Substitutions in a minibinder against a PadR family transcriptional regulator

Target, a PadR family regulator from a Chloroflexota bacterium: MIYHLVIYGEKMKNSGRPLSEQTYFILLSLQSASKHGYAIVRDVQSLSKGRVTLSVSTLYTTLKRLLDDGWIRLLDEVSEGPGKPRKVYEITNKGGNILIAEIQRLDTLVSAARLRGVEGLA

Starting binder, 68 residues: VTEEEYEDLMDELFDLFFDILEGRDPDEDTVRRIEEIIEKLPGRDDDMRELLAEAEALFRELEAEADQ

A model of the two together, with the target as the first chain:
């Protein structure tokens, strides 16, 4: 019985699991506006103050997973230049709820540190 | 190259590499377009140099696989 509950708990642990820092900043970037892939890289670097640098392959892998999970979606744009239309990414309501839940989780961590009197917290 | 043109080229480059990473074999037009974009981009900052280096590495990997 107890082992059975642990197994089901692990099977459902995707809910409330910490986001990677890369995923967090990608969702945060798209929360403010839909944008193209390169624009996401720039915004993530700015938001993270240079701590998160996304390679092309890492961005692709992360965006593909977020698309498959339904956290973001593609919007089509009409190309004004040569080639096919550029991909534009937009956060979904599901992705937004995931981001809010992660922000609340992080707030809990910071609040605990403040209650213990850790110095240097601005 | 204007700021708008720079961002458009980078976005196109990302889309081309996304197609390759998805498993699509690039045709000659795609390879030529990637080369054209890399030549037009000035490489002005650390982010740009790293992205261009990754683009060249991916491009060389594709050439090595084609030789096998």
């Amino acid at each position: 019985m107890i082992y059975h509950l642990v197994i089901y708990g692990e099977k459902m642990k995707n809910s409330g699991r910490p986001l990677s820092e890369q995923t967090y900043f990608i969702l945060l970037s798209l929360q403010s506006a839909s944008k193209h892939g390169y624009a996401i890289v720039r915004d993530v670097q700015s938001l993270s103050k240079g701590r998160v640098t996304l390679s092309v392959s890492t961005l692709y892998t992360t965006l593909k997973r977020l698309l498959d999970d339904g956290w973001i979606r593609l919007l089509d744009e009409v190309s004004e230049g040569p080639g096919k239309p550029r991909k534009v990414y937009e956060i979904t309501n599901k992705g937004g709820n995931i981001l809010i839940a992660e922000i609340q989780r992080l707030d809990t961590l910071v609040s605990a540190a403040r209650l213990r009197g850790v110095e240097g917290l601005a | 190259v204007t700021e708008e043109e720079y961002e458009d080229l980078m976005d196109e480059l990302f889309d081309l590499f996304f197609d390759i990473l998805e498993g699509r074999d690039p045709d000659e037009d795609t390879v030529r377009r990637i080369e054209e974009i890399i030549e037009k981009l000035p490489g002005r900052d650390d982010d740009m140099r790293e992205l261009l280096a990754e683009a060249e590495a991916l491009f060389r990997e594709l050439e090595a696989e084609a030789d096998q």

The site comprises a target helix bearing Tyr38, Val41 and Arg42, another bearing Val56, Leu59, Tyr60 and Leu63, and nearby loops, including a basic one with Lys84, Arg86 and Lys87. The binder meets it with helices 1 and 3. Nothing here is measured: the structures are predictions, and every statement about binding is inferred from them. Each design is compared with the template, the best design up to that point.

M10L+E50S comes out behind in the prediction. Leu10 in binder helix 1 still touches target Tyr38, as methionine does, but binder Tyr6 loses that ring. In helix 3, Ser50 gives up the glutamate's marginal contact with target Thr53. The effects of the two substitutions cannot be separated.

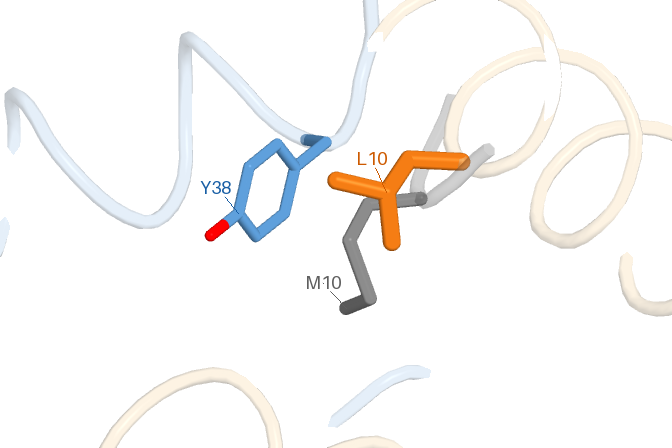
M10L beside target Tyr38, with the old side chain in gray, the new one in orange and target residues in blue. Only one of the repeated predictions is pictured each time, with dashes for its possible hydrogen bonds; the discussion ignores those that don't recur across predictions.

E7D leaves the prediction about level. The shorter acid in helix 1 keeps the salt bridge to target Arg42. Binder Tyr6 loses target Tyr38 and binder Phe14 loses target Gly37, at no evident cost.

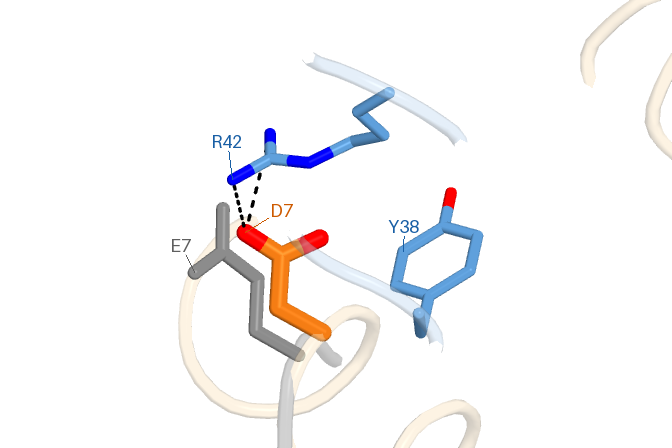
E7D with target Tyr38 and Arg42.

M10I is disfavored by the calculation. Isoleucine maintains contact with target Tyr38, while binder Tyr6 again loses it. E7D tolerates that same loss, so the contacts do not explain the result; flexible methionine may simply fit the ring better than a branched side chain.

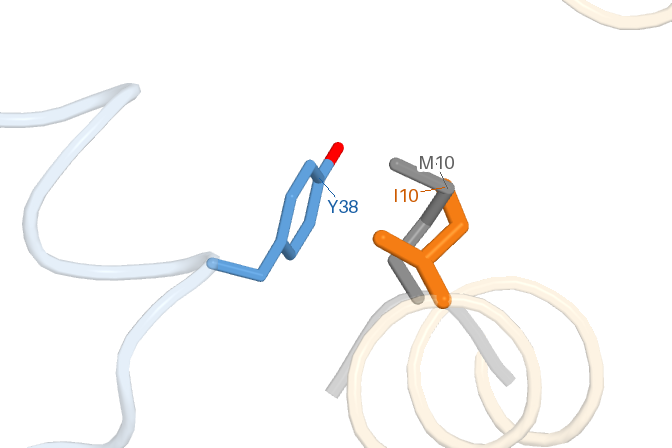
M10I next to target Tyr38.

M10S+F14R is far less likely to bind, by the model, which finds no reliable placement for the binder. In the template, Met10 meets target Tyr38 and Phe14 lies against target Gly37, Tyr38, Val41, Val56 and Leu59. Shrinking one side chain and bringing a charge into this largely nonpolar patch probably undermines the interface, although the share of each is unknown.

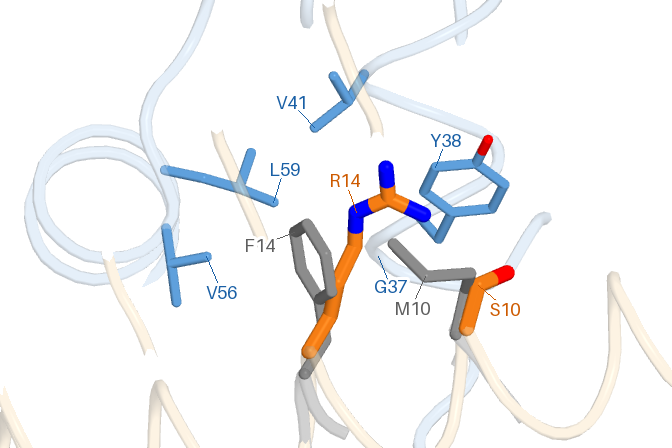
M10S+F14R laid onto the template's pose, with target Gly37, Tyr38, Val41, Val56 and Leu59.

For E7D+E54M, predicted binding is essentially unchanged. Asp7 holds the salt bridge to target Arg42. In helix 3, Glu54 hydrogen-bonds to the backbone of target Val56 and Ser57 and to the Ser57 side chain, whereas Met54 only rests against Ser57. The binder shifts, moving its Phe14 from target Tyr38, Val41 and Val56 to Tyr60 and Leu63, and the new packing may offset the lost bonds.

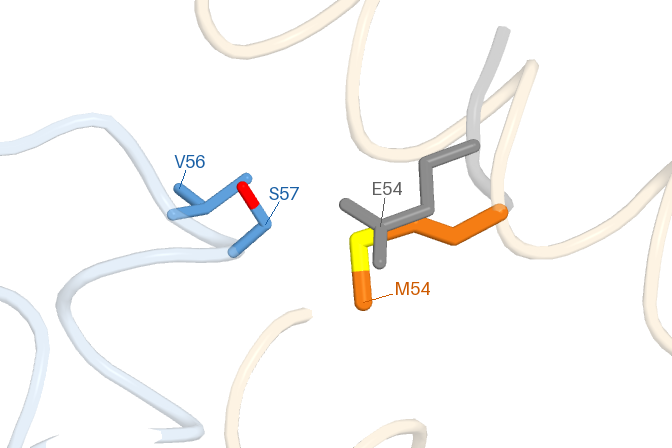
E54M with target Val56 and Ser57, the old binder laid onto the new pose.

E54V is computed to be neutral. Valine replaces the glutamate's hydrogen bonds with a nonpolar contact to target Val56, and binder Asp11 gains a hydrogen bond to the backbone of target Ala39. These may compensate for the loss.

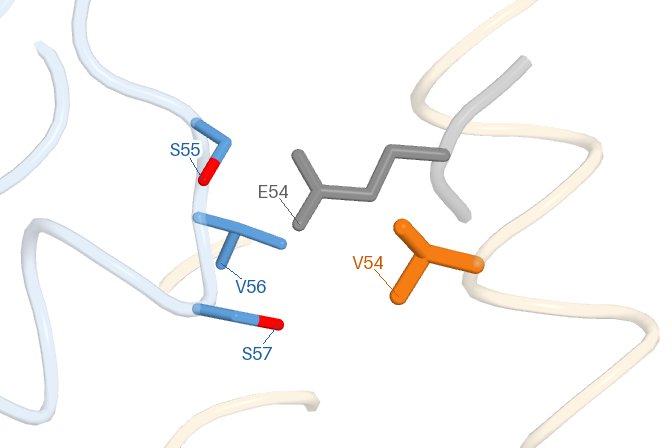
E54V facing target Ser55, Val56 and Ser57.

The calculation is indifferent to E3L+F18W. Leu3 gives up the salt bridge to target Arg42. The larger Trp18 retains target Tyr60 and Leu63 but exchanges Val56 and Leu59 for Leu67 and Lys87, and binder Phe14 again moves toward Tyr60 and Leu63. Packing appears to be redistributed without net gain.

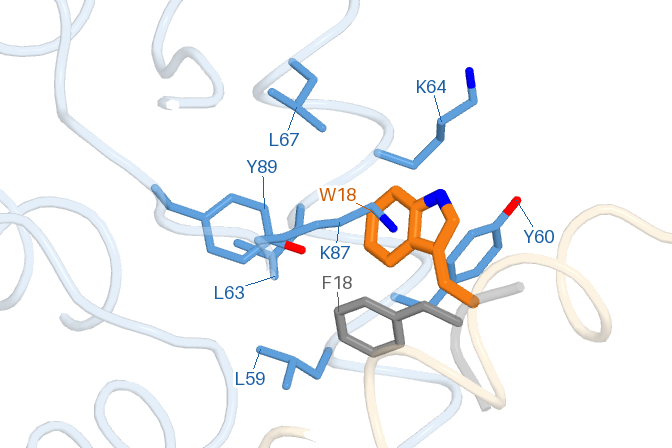
F18W among target Leu59, Tyr60, Leu63, Lys64, Leu67, Lys87 and Tyr89.

L21F+E50R comes out ahead in the prediction and becomes the template. Where Leu21 in helix 1 reaches only target Tyr60, phenylalanine also covers Val56 and Ser57. Arg50 settles against target Thr53, which glutamate only grazes. Both enlarge the contact surface, and either could account for the gain.

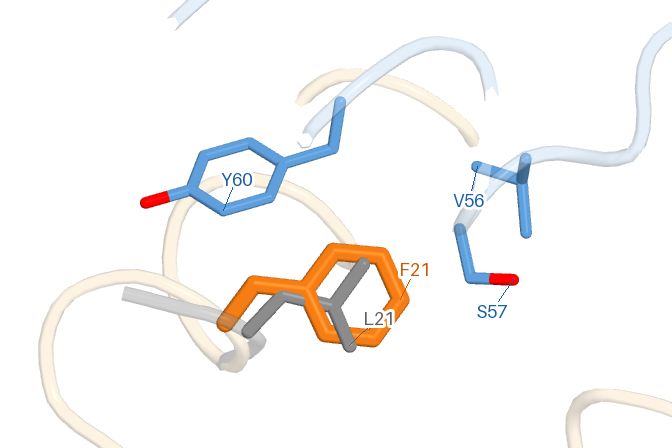
L21F with target Val56, Ser57 and Tyr60.

F14Y is a better predicted binder and is carried forward. Tyrosine touches the same target residues as phenylalanine, namely Tyr38, Val41, Val56 and Leu59, while binder Asp15 loses contact with target Arg86. The added hydroxyl may improve the fit, but it shows no hydrogen bond, and the contacts leave the gain unexplained.

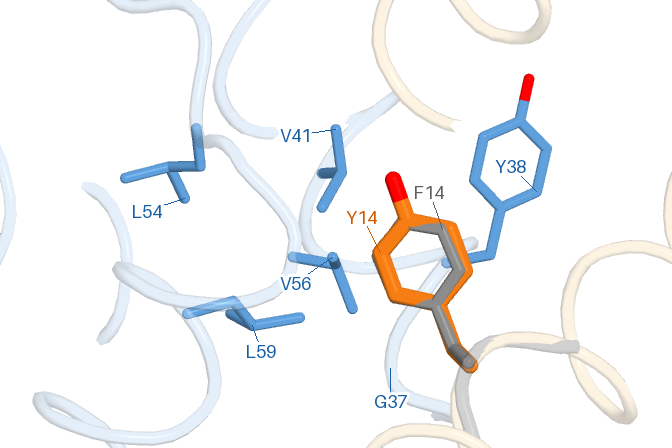
F14Y with target Gly37, Tyr38, Val41, Leu54, Val56 and Leu59.

E54Q is computed to be unfavorable. Glutamine makes only glancing contact with target Ser55, Val56 and Ser57, losing the glutamate's hydrogen bonds, and binder Asp47 loses its bond to target Tyr38. A carboxylate suits the exposed backbone NH groups at the start of a helix. The amide may forfeit that advantage without the packing that methionine and valine offer, although those were tested on an earlier template.

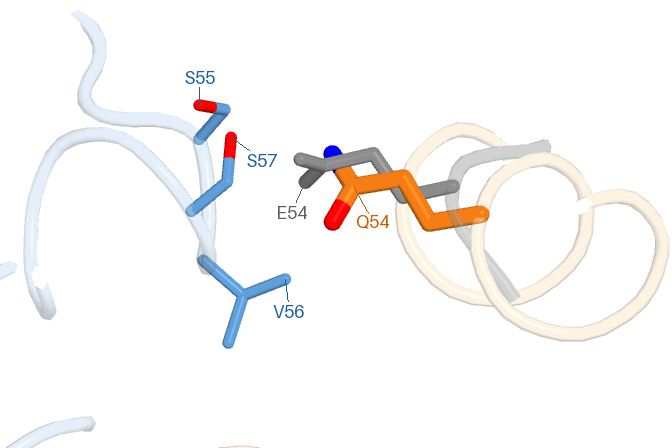
E54Q beside target Ser55, Val56 and Ser57.

F21M is favored by the calculation and joins the template. Methionine spans target Val56, Ser57 and Tyr60, as phenylalanine does. Binder Glu22 now reaches Tyr60, while binder Phe17 withdraws from Val56. The flexible chain may preserve coverage that leucine lacks while leaving more room around Tyr60.

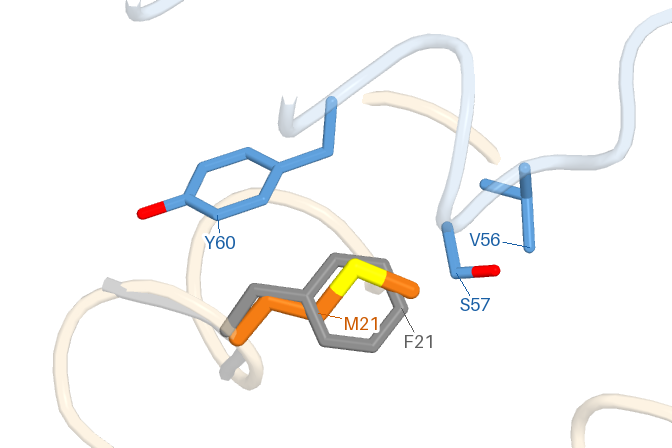
F21M against target Val56, Ser57 and Tyr60.

With F17Y, the prediction scarcely moves. Tyr17 in helix 1 turns a marginal contact with target Val56 into a firm one, but binder Met21 loses Val56 and Ser57, and binder Phe18 loses target Tyr89. Positions 17 and 21 may compete for the same surface.

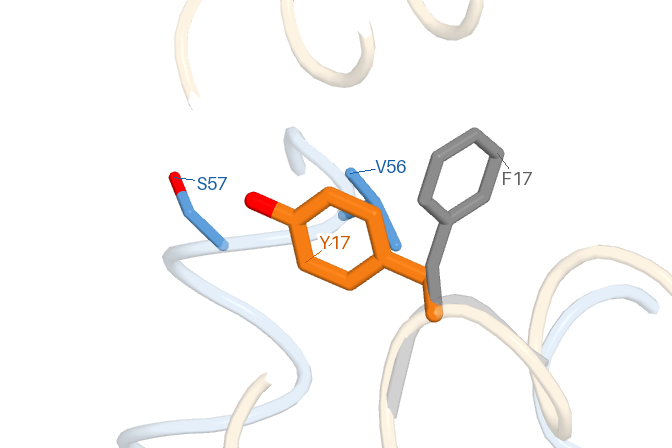
F17Y near target Val56 and Ser57.

D11N+Y14F falls far behind in the prediction. Asn11 in helix 1 still contacts target His36 and Tyr38 and bonds to the Tyr38 backbone, but loses the bond to Ala39. Phe14 keeps the tyrosine's partners and adds target Gly37. Elsewhere, binder Phe18 loses target Val56, and binder Asp47 trades target Tyr38 for Gln45. The earlier gain from F14Y implicates the missing hydroxyl, though this pair does not isolate it.

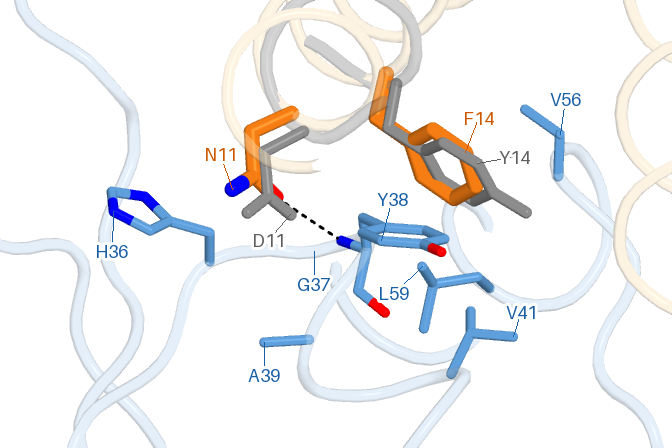
D11N+Y14F with target His36, Gly37, Tyr38, Ala39, Val41, Val56 and Leu59.

D19E makes no clear difference to predicted binding. Aspartate in helix 1 pairs with target Lys84 and Lys87, and the longer glutamate only with Lys84. The bridge to Lys87 therefore seems dispensable.

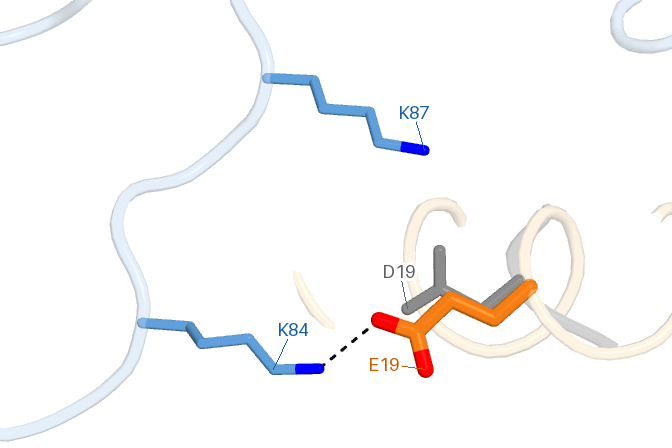
D19E with target Lys84 and Lys87.

Y14F+E54Q is a much poorer predicted binder. Phe14 retains the tyrosine's contacts, while Gln54 touches only target Ser55 and makes none of the glutamate's hydrogen bonds. Once more, binder Phe18 loses target Val56 and binder Asp47 moves from target Tyr38 to Gln45. The penalty exceeds that of E54Q alone on the preceding template, suggesting that both substitutions contribute.

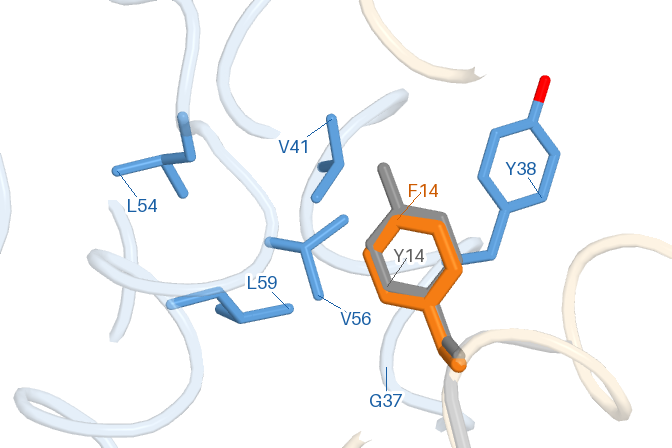
Y14F with target Gly37, Tyr38, Val41, Leu54, Val56 and Leu59.

D11N alone is about as likely to bind as the template, by the model. Asparagine reproduces the aspartate's contacts with target His36 and Tyr38 and its bonds to the backbone of Tyr38 and Ala39, so the charge seems unnecessary. This points to Y14F as the main cause of the large loss in D11N+Y14F.

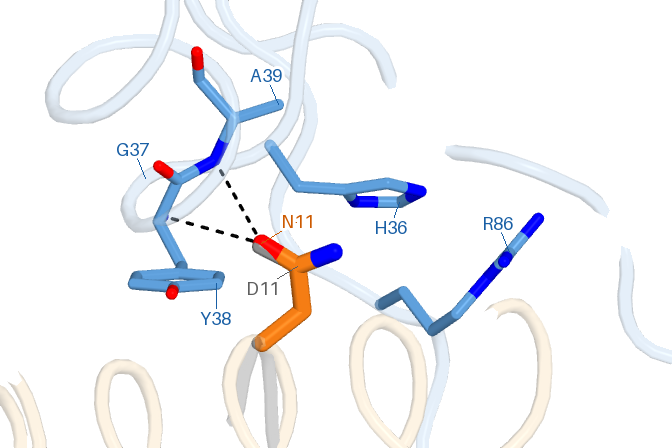
D11N with target His36, Gly37, Tyr38, Ala39 and Arg86.

E7D+D11N comes out even in the prediction. Asn11 preserves the backbone bonds, and Asp7 forms a salt bridge with target Arg42, which Glu7 only brushes in this template. The bridge brings no evident benefit, perhaps because exposed ion pairs compete with water.

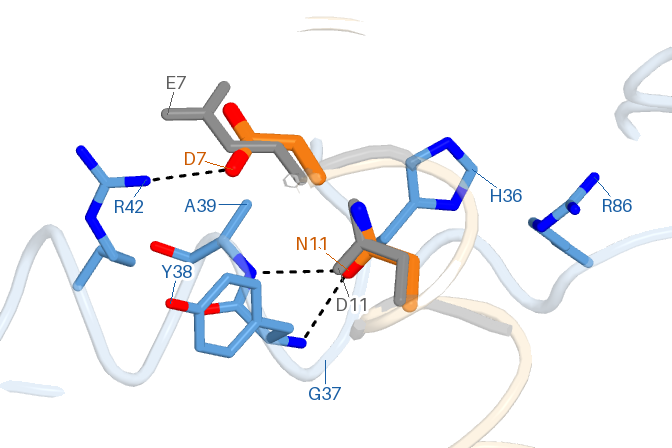
E7D+D11N with target His36, Gly37, Tyr38, Ala39, Arg42 and Arg86.

The best design overall carries F14Y+L21M+E50R. It comes out far ahead of the starting binder in the prediction, and its interface is modelled with confidence.

Final binder: VTEEEYEDLMDELYDLFFDIMEGRDPDEDTVRRIEEIIEKLPGRDDDMRRLLAEAEALFRELEAEADQ

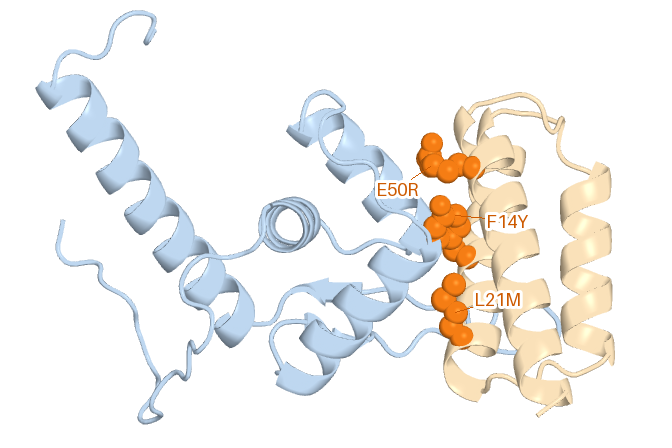
The final complex, with the target in pale blue, the binder in pale orange and the side chains that differ from the start as orange spheres.

The predictions favor a row of nonpolar and aromatic side chains along binder helix 1. Position 14 prefers tyrosine over phenylalanine against target Tyr38, Val41, Val56 and Leu59. Position 10 does best with methionine beside target Tyr38, and position 21 with methionine across target Val56, Ser57 and Tyr60. Binder Phe18 covers target Val56, Leu59, Tyr60, Leu63 and Tyr89, and tryptophan there shows no advantage in the one pairing tested.

Polar groups surround this core. Binder position 11 accepts aspartate or asparagine for bonding to the backbone of target Tyr38 and Ala39, and positions 7 and 19 tolerate either acid. Binder Glu54 bonds to the target's Ser55–Ser57 segment, although valine is tolerated on the starting binder, as is methionine alongside E7D. Binder Asp15, Glu22 and Asp47 bond to target Lys87, Tyr60 and Tyr38, respectively, but are never varied, and Arg50 against target Thr53 is favored only as part of a pair.

The calculations argue against isoleucine at binder position 10, glutamine at 54, and the paired substitutions M10L+E50S and M10S+F14R. The largest predicted losses all occur in designs that replace the residue at position 14 with arginine or return it from tyrosine to phenylalanine.